# Designing a minibinder against a Parvimonas PC4/YdbC family protein

The target was a single-stranded DNA-binding protein of the PC4/YdbC family from Parvimonas. The sequence used may represent only one domain of it.

Target sequence: MEKKINKEETGEFKFIIEKNLLILSQNEDWNKELNLVSWNDRKAKFDIRNWKNDYKRLTKGITLTSEELKTILVNADNLLRIIEELEKEK

The site comprised a helical stretch of the target, from Ser66 to Glu84, together with the strand residues Lys19, Leu21, Leu22, Leu36 and Phe46. No experiment supports the structures or outcomes described here; all are computed predictions.

Work began from an 89-residue minibinder that the model could not place confidently on the target. A script chose the swaps, and each design was compared with the parent sequence, meaning the best obtained up to that point.

Starting sequence: NFFDIEFFSDESQSLLRDVQKIVRLAKKGKKKQALKNIKKVKKKYPDLSPPLKIVLNKMERYIKKNNSKRVEILGKIFFLILLIEEIEQ

Predicted starting complex, target first:
Amino acid sequence: MEKKINKEETGEFKFIIEKNLLILSQNEDWNKELNLVSWNDRKAKFDIRNWKNDYKRLTKGITLTSEELKTILVNADNLLRIIEELEKEK
Amino acid sequence: NFFDIEFFSDESQSLLRDVQKIVRLAKKGKKKQALKNIKKVKKKYPDLSPPLKIVLNKMERYIKKNNSKRVEILGKIFFLILLIEEIEQ
């Protein structure tokens, strides 16, 4: 099974960050972001991954369709209860 | 930031204001008024997407349980889902 490598590593993939939506966490060199990203001129999808501060490097990440993101959000109140329980144990 | 209400169409802005009113009523403990406004929103906006209908129904359940903190969270969730739907268009 063939893997394609992004444009920054081999020049085979293109990406356009159409909209920066959220910075989820950051350090000196990397931001974990939620963005709207177009891969290889395809319709943009929601994308969660680490980006180097200059956007020249990226890690593996997850793309989400709008339907997948809406499924998470519809259940977010339940997820927040789980987060609250985890925070109490720490 | 794209979270600005003015990003939305006029109808979506009206919907968000109506949902924000429900949250305010629940926070003030005005349970009966909040439930009446839930019914009003369902009638005024019959074409809400399934995810938005689910969130609105959850808001109704937590209003009945007098849990205004959860109602406030669900109001923010409603906003985010509607924003995603505006982006899709």

## 1. R70Y

The first swap replaced Arg70 in binder helix 4, whose contacts were unknown for want of a reliable pose. Predicted affinity rose, and the design became the parent sequence. Tyr70 lay against the target's Asp77 and Arg81 and hydrogen-bonded to its Glu84. A rigid ring with a polar tip probably suited this patch of mixed charge by offering both packing and hydrogen bonding.

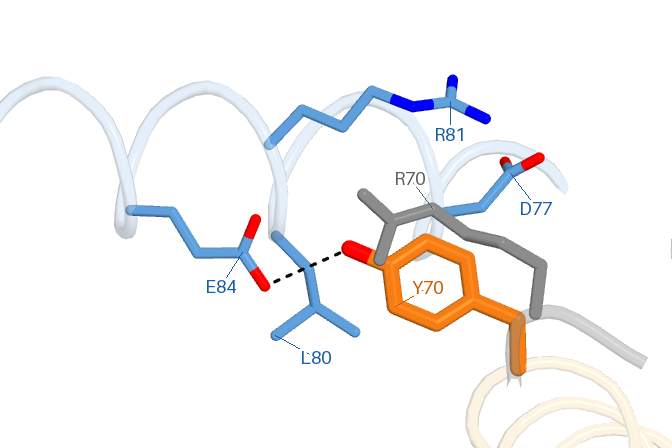
R70Y beside target Asp77, Leu80, Arg81 and Glu84, with the old side chain in gray, the new one in orange and target residues in blue. The close-ups each come from a single predicted structure, whose polar contacts are dashed; the description keeps to bonds found in a majority of the models.

## 2. F3L + Y62A

Binder Phe3, in a loop, only grazed target Leu21, while Tyr62 in helix 3 hydrogen-bonded to target Asp77 and Arg81 and packed against the former. This design was far less likely to bind, by the model, and was discarded. It had no dependable pose. Removal of the tyrosine's ring and hydroxyl was the likelier cause, although the swaps were not separated.

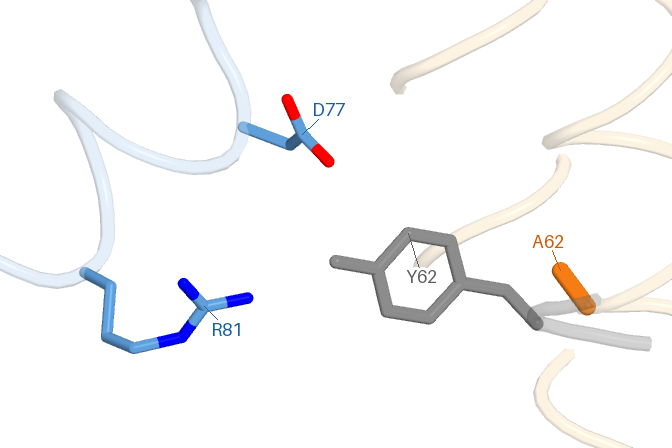
Y62A with target Asp77 and Arg81.

## 3. E88Q

Glu88, near the end of binder helix 4, rested on target Ser66 and hydrogen-bonded to it. The swap was predicted to be harmless but brought no advantage, so the parent sequence stood. Gln88 kept both interactions, and binder Pro51 now touched target Lys70. An amide could apparently serve the serine as well as a carboxylate.

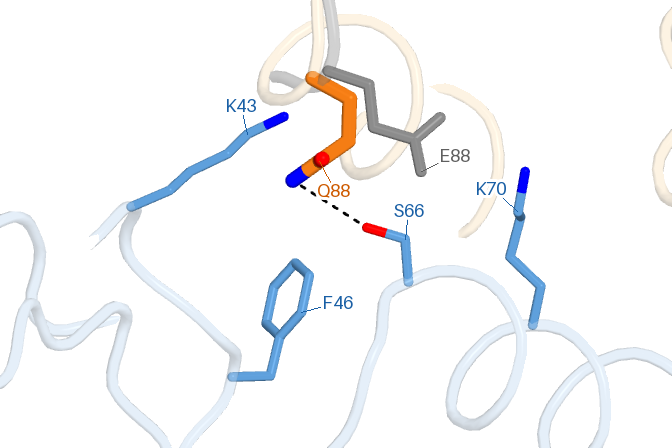
E88Q with target Lys43, Phe46, Ser66 and Lys70.

## 4. L83M + E85D

In binder helix 4, Leu83 had no lasting target contact and Glu85 formed a salt bridge with target Lys70. The pair was predicted to be helpful and was carried forward. Asp85 preserved the bridge, and Met83 made no persistent contact. A shorter acid might have held the lysine with less flexibility, but the contacts did not explain the gain or assign it to either swap.

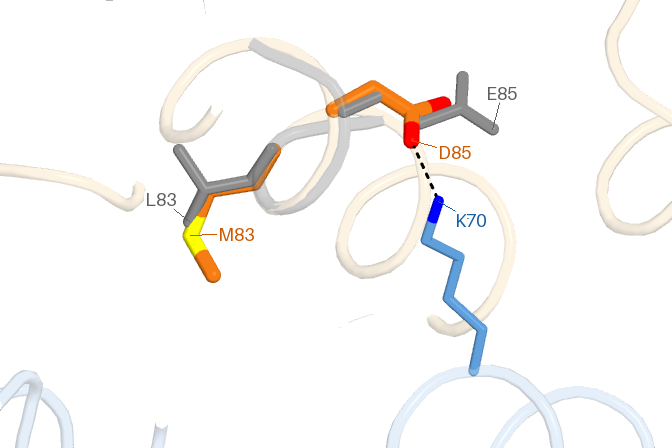
E85D and L83M with target Lys70.

## 5. F2L + I5T + K27E

Binder Phe2 packed against target Lys19 and Leu21, whereas Ile5 in the same loop and Lys27 in helix 1 had no stable partners on the target. Predicted affinity was essentially unchanged, and the swaps were not kept. Leu2 retained only Leu21, while Thr5 and Glu27 stayed unengaged. The phenylalanine's contact with Lys19 therefore seemed dispensable.

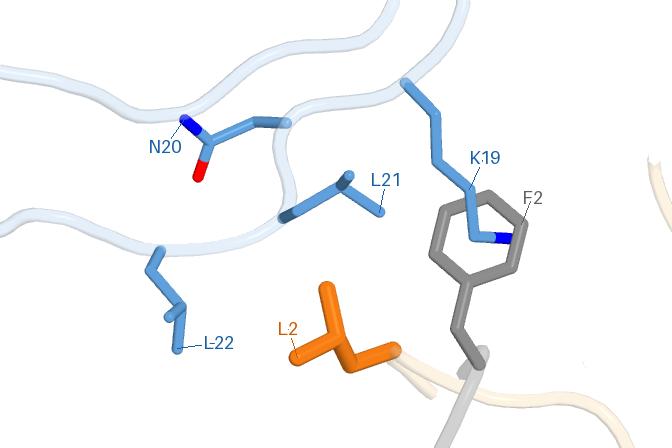
F2L with target Lys19, Asn20, Leu21 and Leu22.

## 6. S14Q + I87L

Ser14 in binder helix 1 made no regular target contact, and Ile87 in helix 4 brushed target Leu21 and Leu36. By the model, this design was about as likely to bind as the parent sequence, which was retained. Gln14 found no partner, and Leu87 lightly touched target Lys19. One marginal hydrophobic contact had presumably been traded for another.

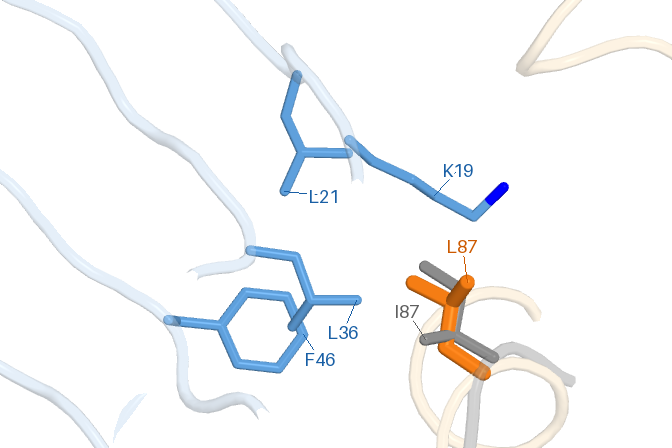
I87L with target Lys19, Leu21, Leu36 and Phe46.

## 7. K42Q + I77A + F79T

Of these binder residues, only Ile77 in helix 4 consistently met the target, at Leu73 and Ala76; Lys42 was in helix 2 and Phe79 in helix 4. Predicted affinity rose, and all three swaps entered the parent sequence.

Ala77 still packed on target Leu73, while Gln42 and Thr79 had no stable contacts. Binder Leu74 gained target Asp77, and binder Met83 gained target Leu21. Binder Phe2 exchanged target Lys19 for Leu22, and binder Glu88 ceased packing on target Ser66. The smaller residue at position 77 may have let helix 4 settle differently, though its effect was not isolated.

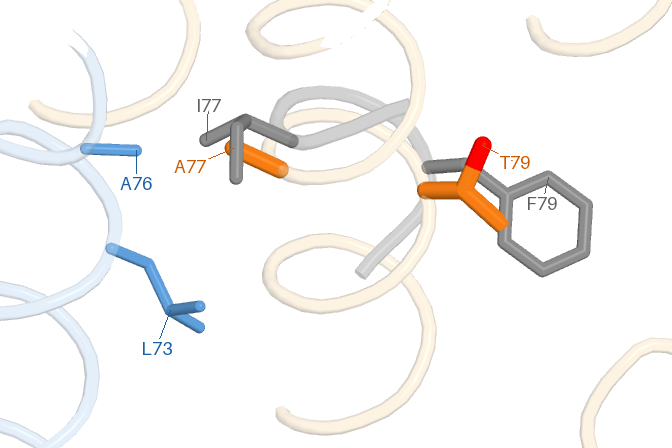
I77A and F79T with target Leu73 and Ala76.

## 8. F2H + D85N

Binder Phe2 now lay on target Leu21 and Leu22, and binder Asp85 was paired with target Lys70. The model predicted no appreciable difference in binding, and neither swap was adopted. His2 had no sustained contact, Asn85 replaced the salt bridge with a hydrogen bond, and binder Ile87 reached target Phe46. Position 2 again appeared tolerant, and a neutral polar partner seemed adequate for the lysine.

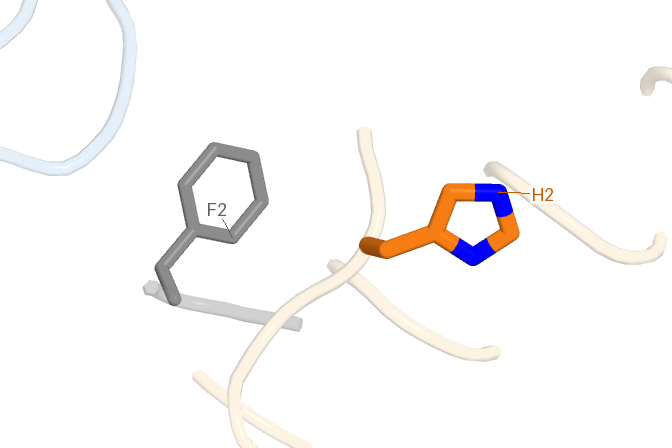
F2H, with the old binder laid onto the new pose and no target residue near enough to be drawn.

## 9. Y70R

This swap restored the original arginine in place of binder Tyr70, which packed on target Asp77 and Leu80 and hydrogen-bonded to target Glu84. Predicted affinity fell, so the tyrosine stayed. Arg70 kept Asp77 and formed a salt bridge with Glu84, but lost Leu80. The charge pair evidently did not replace the ring, perhaps because exposed salt bridges compete with water and target Arg81 was nearby.

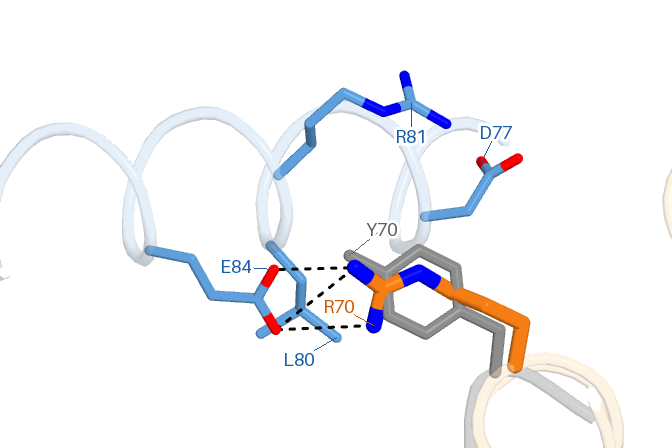
Y70R with target Asp77, Leu80, Arg81 and Glu84.

## 10. Y70Q + E88N

Binder Tyr70, spanning target Asp77, Leu80 and Glu84, was changed together with binder Glu88, the hydrogen-bond partner of target Ser66. The combination was predicted to be harmful and was dropped. Gln70 packed on Asp77 and bonded to its backbone but no longer engaged Leu80 or Glu84. Asn88 kept the bond to Ser66, which binder Ile84 now also touched. Loss of the tyrosine was thus the more plausible cause.

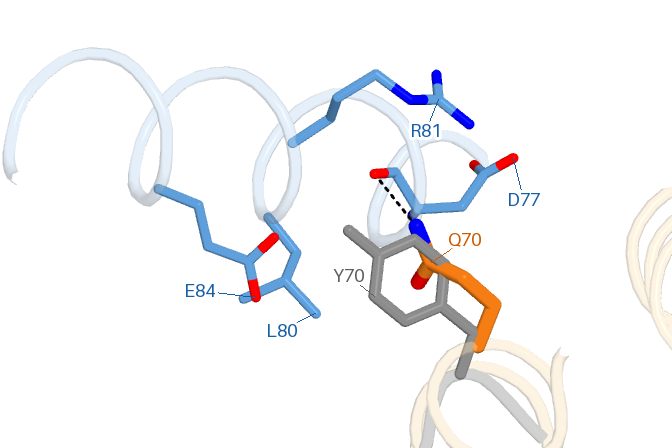
Y70Q with target Asp77, Leu80, Arg81 and Glu84.

## 11. Y70W + A77F + I84M

These swaps ran along binder helix 4. Tyr70 contacted target Asp77, Leu80 and Glu84, Ala77 met target Leu73, and Ile84 sat against target Phe46, Leu69 and Lys70. Predicted affinity fell sharply, and the design was rejected. The model could no longer position the binder with confidence. Larger rings may have crowded the interface, or flexible methionine may have fitted less well than branched isoleucine; no single swap could be blamed.

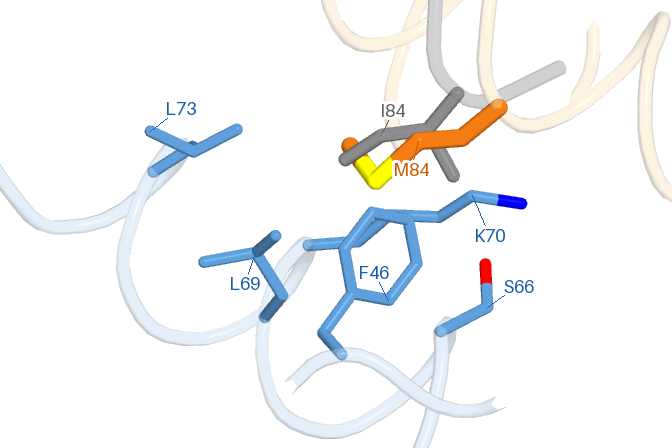
I84M with target Phe46, Ser66, Leu69, Lys70 and Leu73.

## 12. I87L

Here binder Ile87, in glancing contact with target Lys19 and Leu36, was swapped alone. The change was predicted to be neutral and was not retained. Leu87 packed against target Leu36 and Phe46, and binder Ile84 gained target Ser66. Despite the fuller packing, this hydrophobic patch appeared to accept either isomer equally.

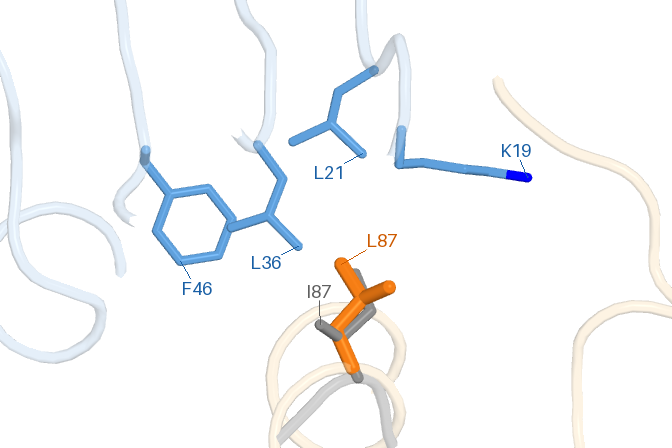
I87L with target Lys19, Leu21, Leu36 and Phe46.

## 13. Q13K + K39R

Neither Gln13 in binder helix 1 nor Lys39 in helix 2 had a persistent target contact. The design was more likely to bind, by the model, and became the parent sequence. The new side chains were likewise unengaged, although binder Tyr70 added packing against target Glu84. Any benefit was presumably indirect, and the contacts did not reveal its origin.

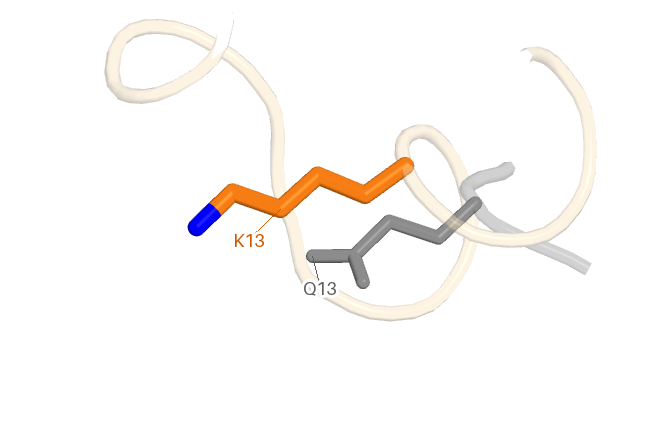
Q13K, with no target residue close enough to be drawn.

## 14. Y62V + L80M + I87D

Binder Tyr62 bonded to target Asp77 and Arg81, binder Leu80 packed on target Leu73, and binder Ile87 now lay against target Lys19, Leu36 and Phe46. Together the swaps were predicted to be very harmful, and none was kept.

Val62 lost the hydrogen bonds and only skimmed Asp77, Asp87 scarcely reached Leu36, and Met80 retained Leu73. Binder Phe7 lost target Lys19 and binder Tyr70 stopped packing on target Glu84, while binder Phe2 gained target Leu21. Removing the tyrosine and placing a charge against hydrophobic residues were both credible causes.

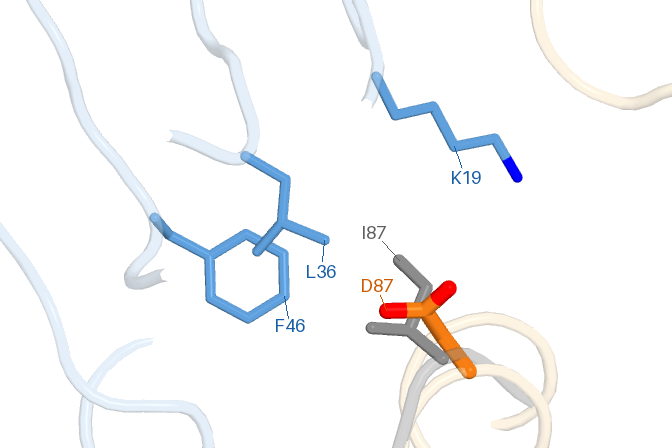
I87D with target Lys19, Leu36 and Phe46.

## 15. D18E + I73V + I87L

Asp18 in binder helix 1 had no stable target partner. In helix 4, Ile73 packed on target Leu80, and Ile87 on target Lys19, Leu36 and Phe46. Predicted affinity rose, and the three swaps were carried forward.

Val73 packed on target Ala76 instead, Leu87 kept Lys19 and Leu36, and Glu18 made no lasting contact. Binder Phe7 lost target Lys19. Since I87L had been neutral in an earlier background, a better fit of valine or the greater helix propensity of glutamate might have contributed, but neither was tested alone.

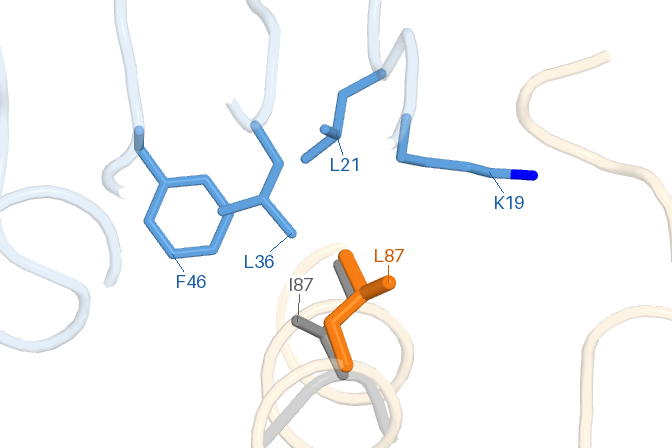
I87L with target Lys19, Leu21, Leu36 and Phe46.

## 16. D85N + E88L

Binder Asp85 and Glu88 both formed salt bridges with target Lys70, and Glu88 also hydrogen-bonded to target Ser66. With these swaps the binder was much less likely to bind, by the model, and the parent sequence stood.

Asn85 hydrogen-bonded to Lys70, while Leu88 packed on target Phe46 and made no polar contacts. Binder Tyr70 lost its packing on target Glu84, and binder Leu87 lost target Leu36. D85N and E88Q had each been tolerated earlier, which suggested that the fault lay in a nonpolar residue at 88 or in removing both acids at once.

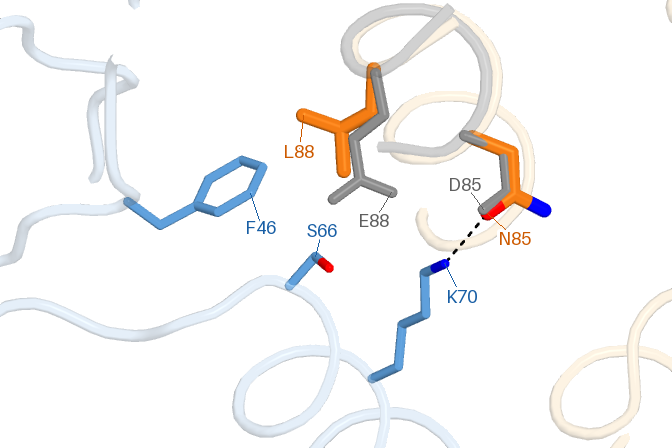
E88L and D85N with target Phe46, Ser66 and Lys70.

## 17. R39K + Y70R

Two starting residues were reinstated, replacing binder Arg39, which had no regular target contact, and binder Tyr70, which packed on target Asp77, Leu80 and Glu84 and bonded to the last. Predicted affinity fell steeply, and the design was set aside. Lys39 remained unengaged, while Arg70 packed on Asp77 and Leu80 and formed a salt bridge with Glu84. Because arginine reached Leu80 this time, that contact alone could not explain the preference for tyrosine; the ring's rigidity and shape probably mattered. R39K may have added to the loss.

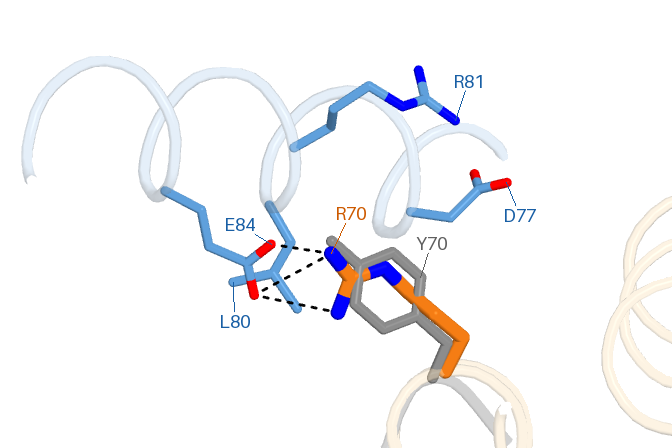
Y70R with target Asp77, Leu80, Arg81 and Glu84.

## 18. F8L + K76N

Phe8 in the binder's N-terminal loop and Lys76 in helix 4 both lacked steady contact with the target. The swaps were predicted to be helpful and were accepted. Neither new residue engaged the target, but binder Asp4 now packed against target Lys19, with a salt bridge and a backbone hydrogen bond. A rearranged loop could account for this, although the responsible swap was not identified.

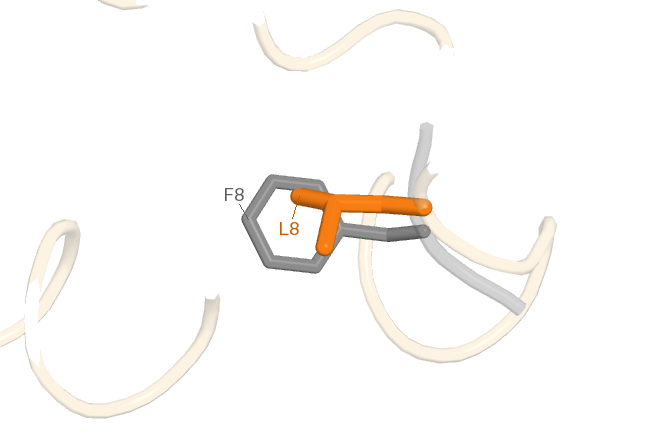
F8L, with no target residue within drawing distance.

## The final design and what the target wants

Design 18 was the best overall. It had a confidently modelled interface and was predicted to be far more likely to bind than the starting sequence. It carried F8L + Q13K + D18E + K39R + K42Q + R70Y + I73V + K76N + I77A + F79T + L83M + E85D + I87L.

Final sequence: NFFDIEFLSDESKSLLREVQKIVRLAKKGKKKQALKNIRKVQKKYPDLSPPLKIVLNKMERYIKKNNSKYVEVLGNAFTLILMIDELEQ

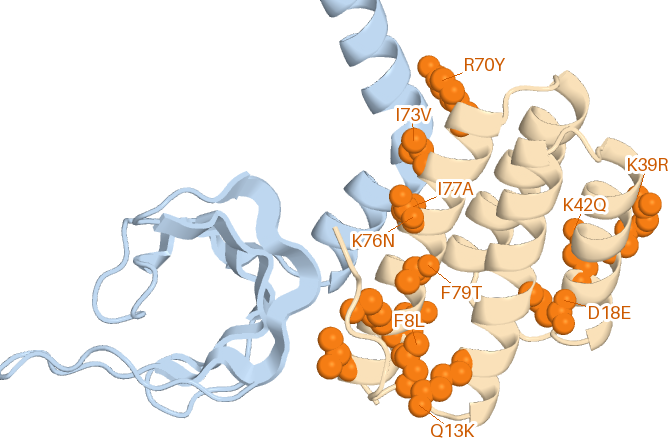
The whole final complex, with the target in pale blue, the binder in pale orange and side chains that differ from the start as orange spheres.

The predictions favored a hydrophobic face on binder helix 4, with polar contacts at either end. Small residues, Val73 and Ala77, faced target Ala76, Leu80 and Leu73. Binder Leu80, Ile81 and Ile84 together covered target Leu21, Leu22, Phe46, Leu69, Lys70 and Leu73, and either leucine or isoleucine served at binder position 87, beside target Lys19 and Leu36.

Around target Asp77, Arg81 and Glu84, the model favored tyrosines at binder positions 70 and 62, with the firmest evidence for Tyr70. Binder Lys58 and Lys69 added salt bridges to target Asp77 and Glu84, respectively, and binder Ile54 and Val55 covered target Val74, although none of these was varied. At the other end, acids at binder positions 85 and 88 paired with target Lys70, with Glu88 also bonding to target Ser66; an amide was tolerated at either position separately. In the loop, binder Asp4 engaged target Lys19, while position 2 was permissive.

The predictions disfavored arginine at binder position 70. On the weaker evidence of combined swaps, they also argued against glutamine there, small nonpolar residues at 62, bulkier rings at 70 and 77 alongside methionine at 84, an acid at 87, and leucine at 88 when position 85 was also uncharged.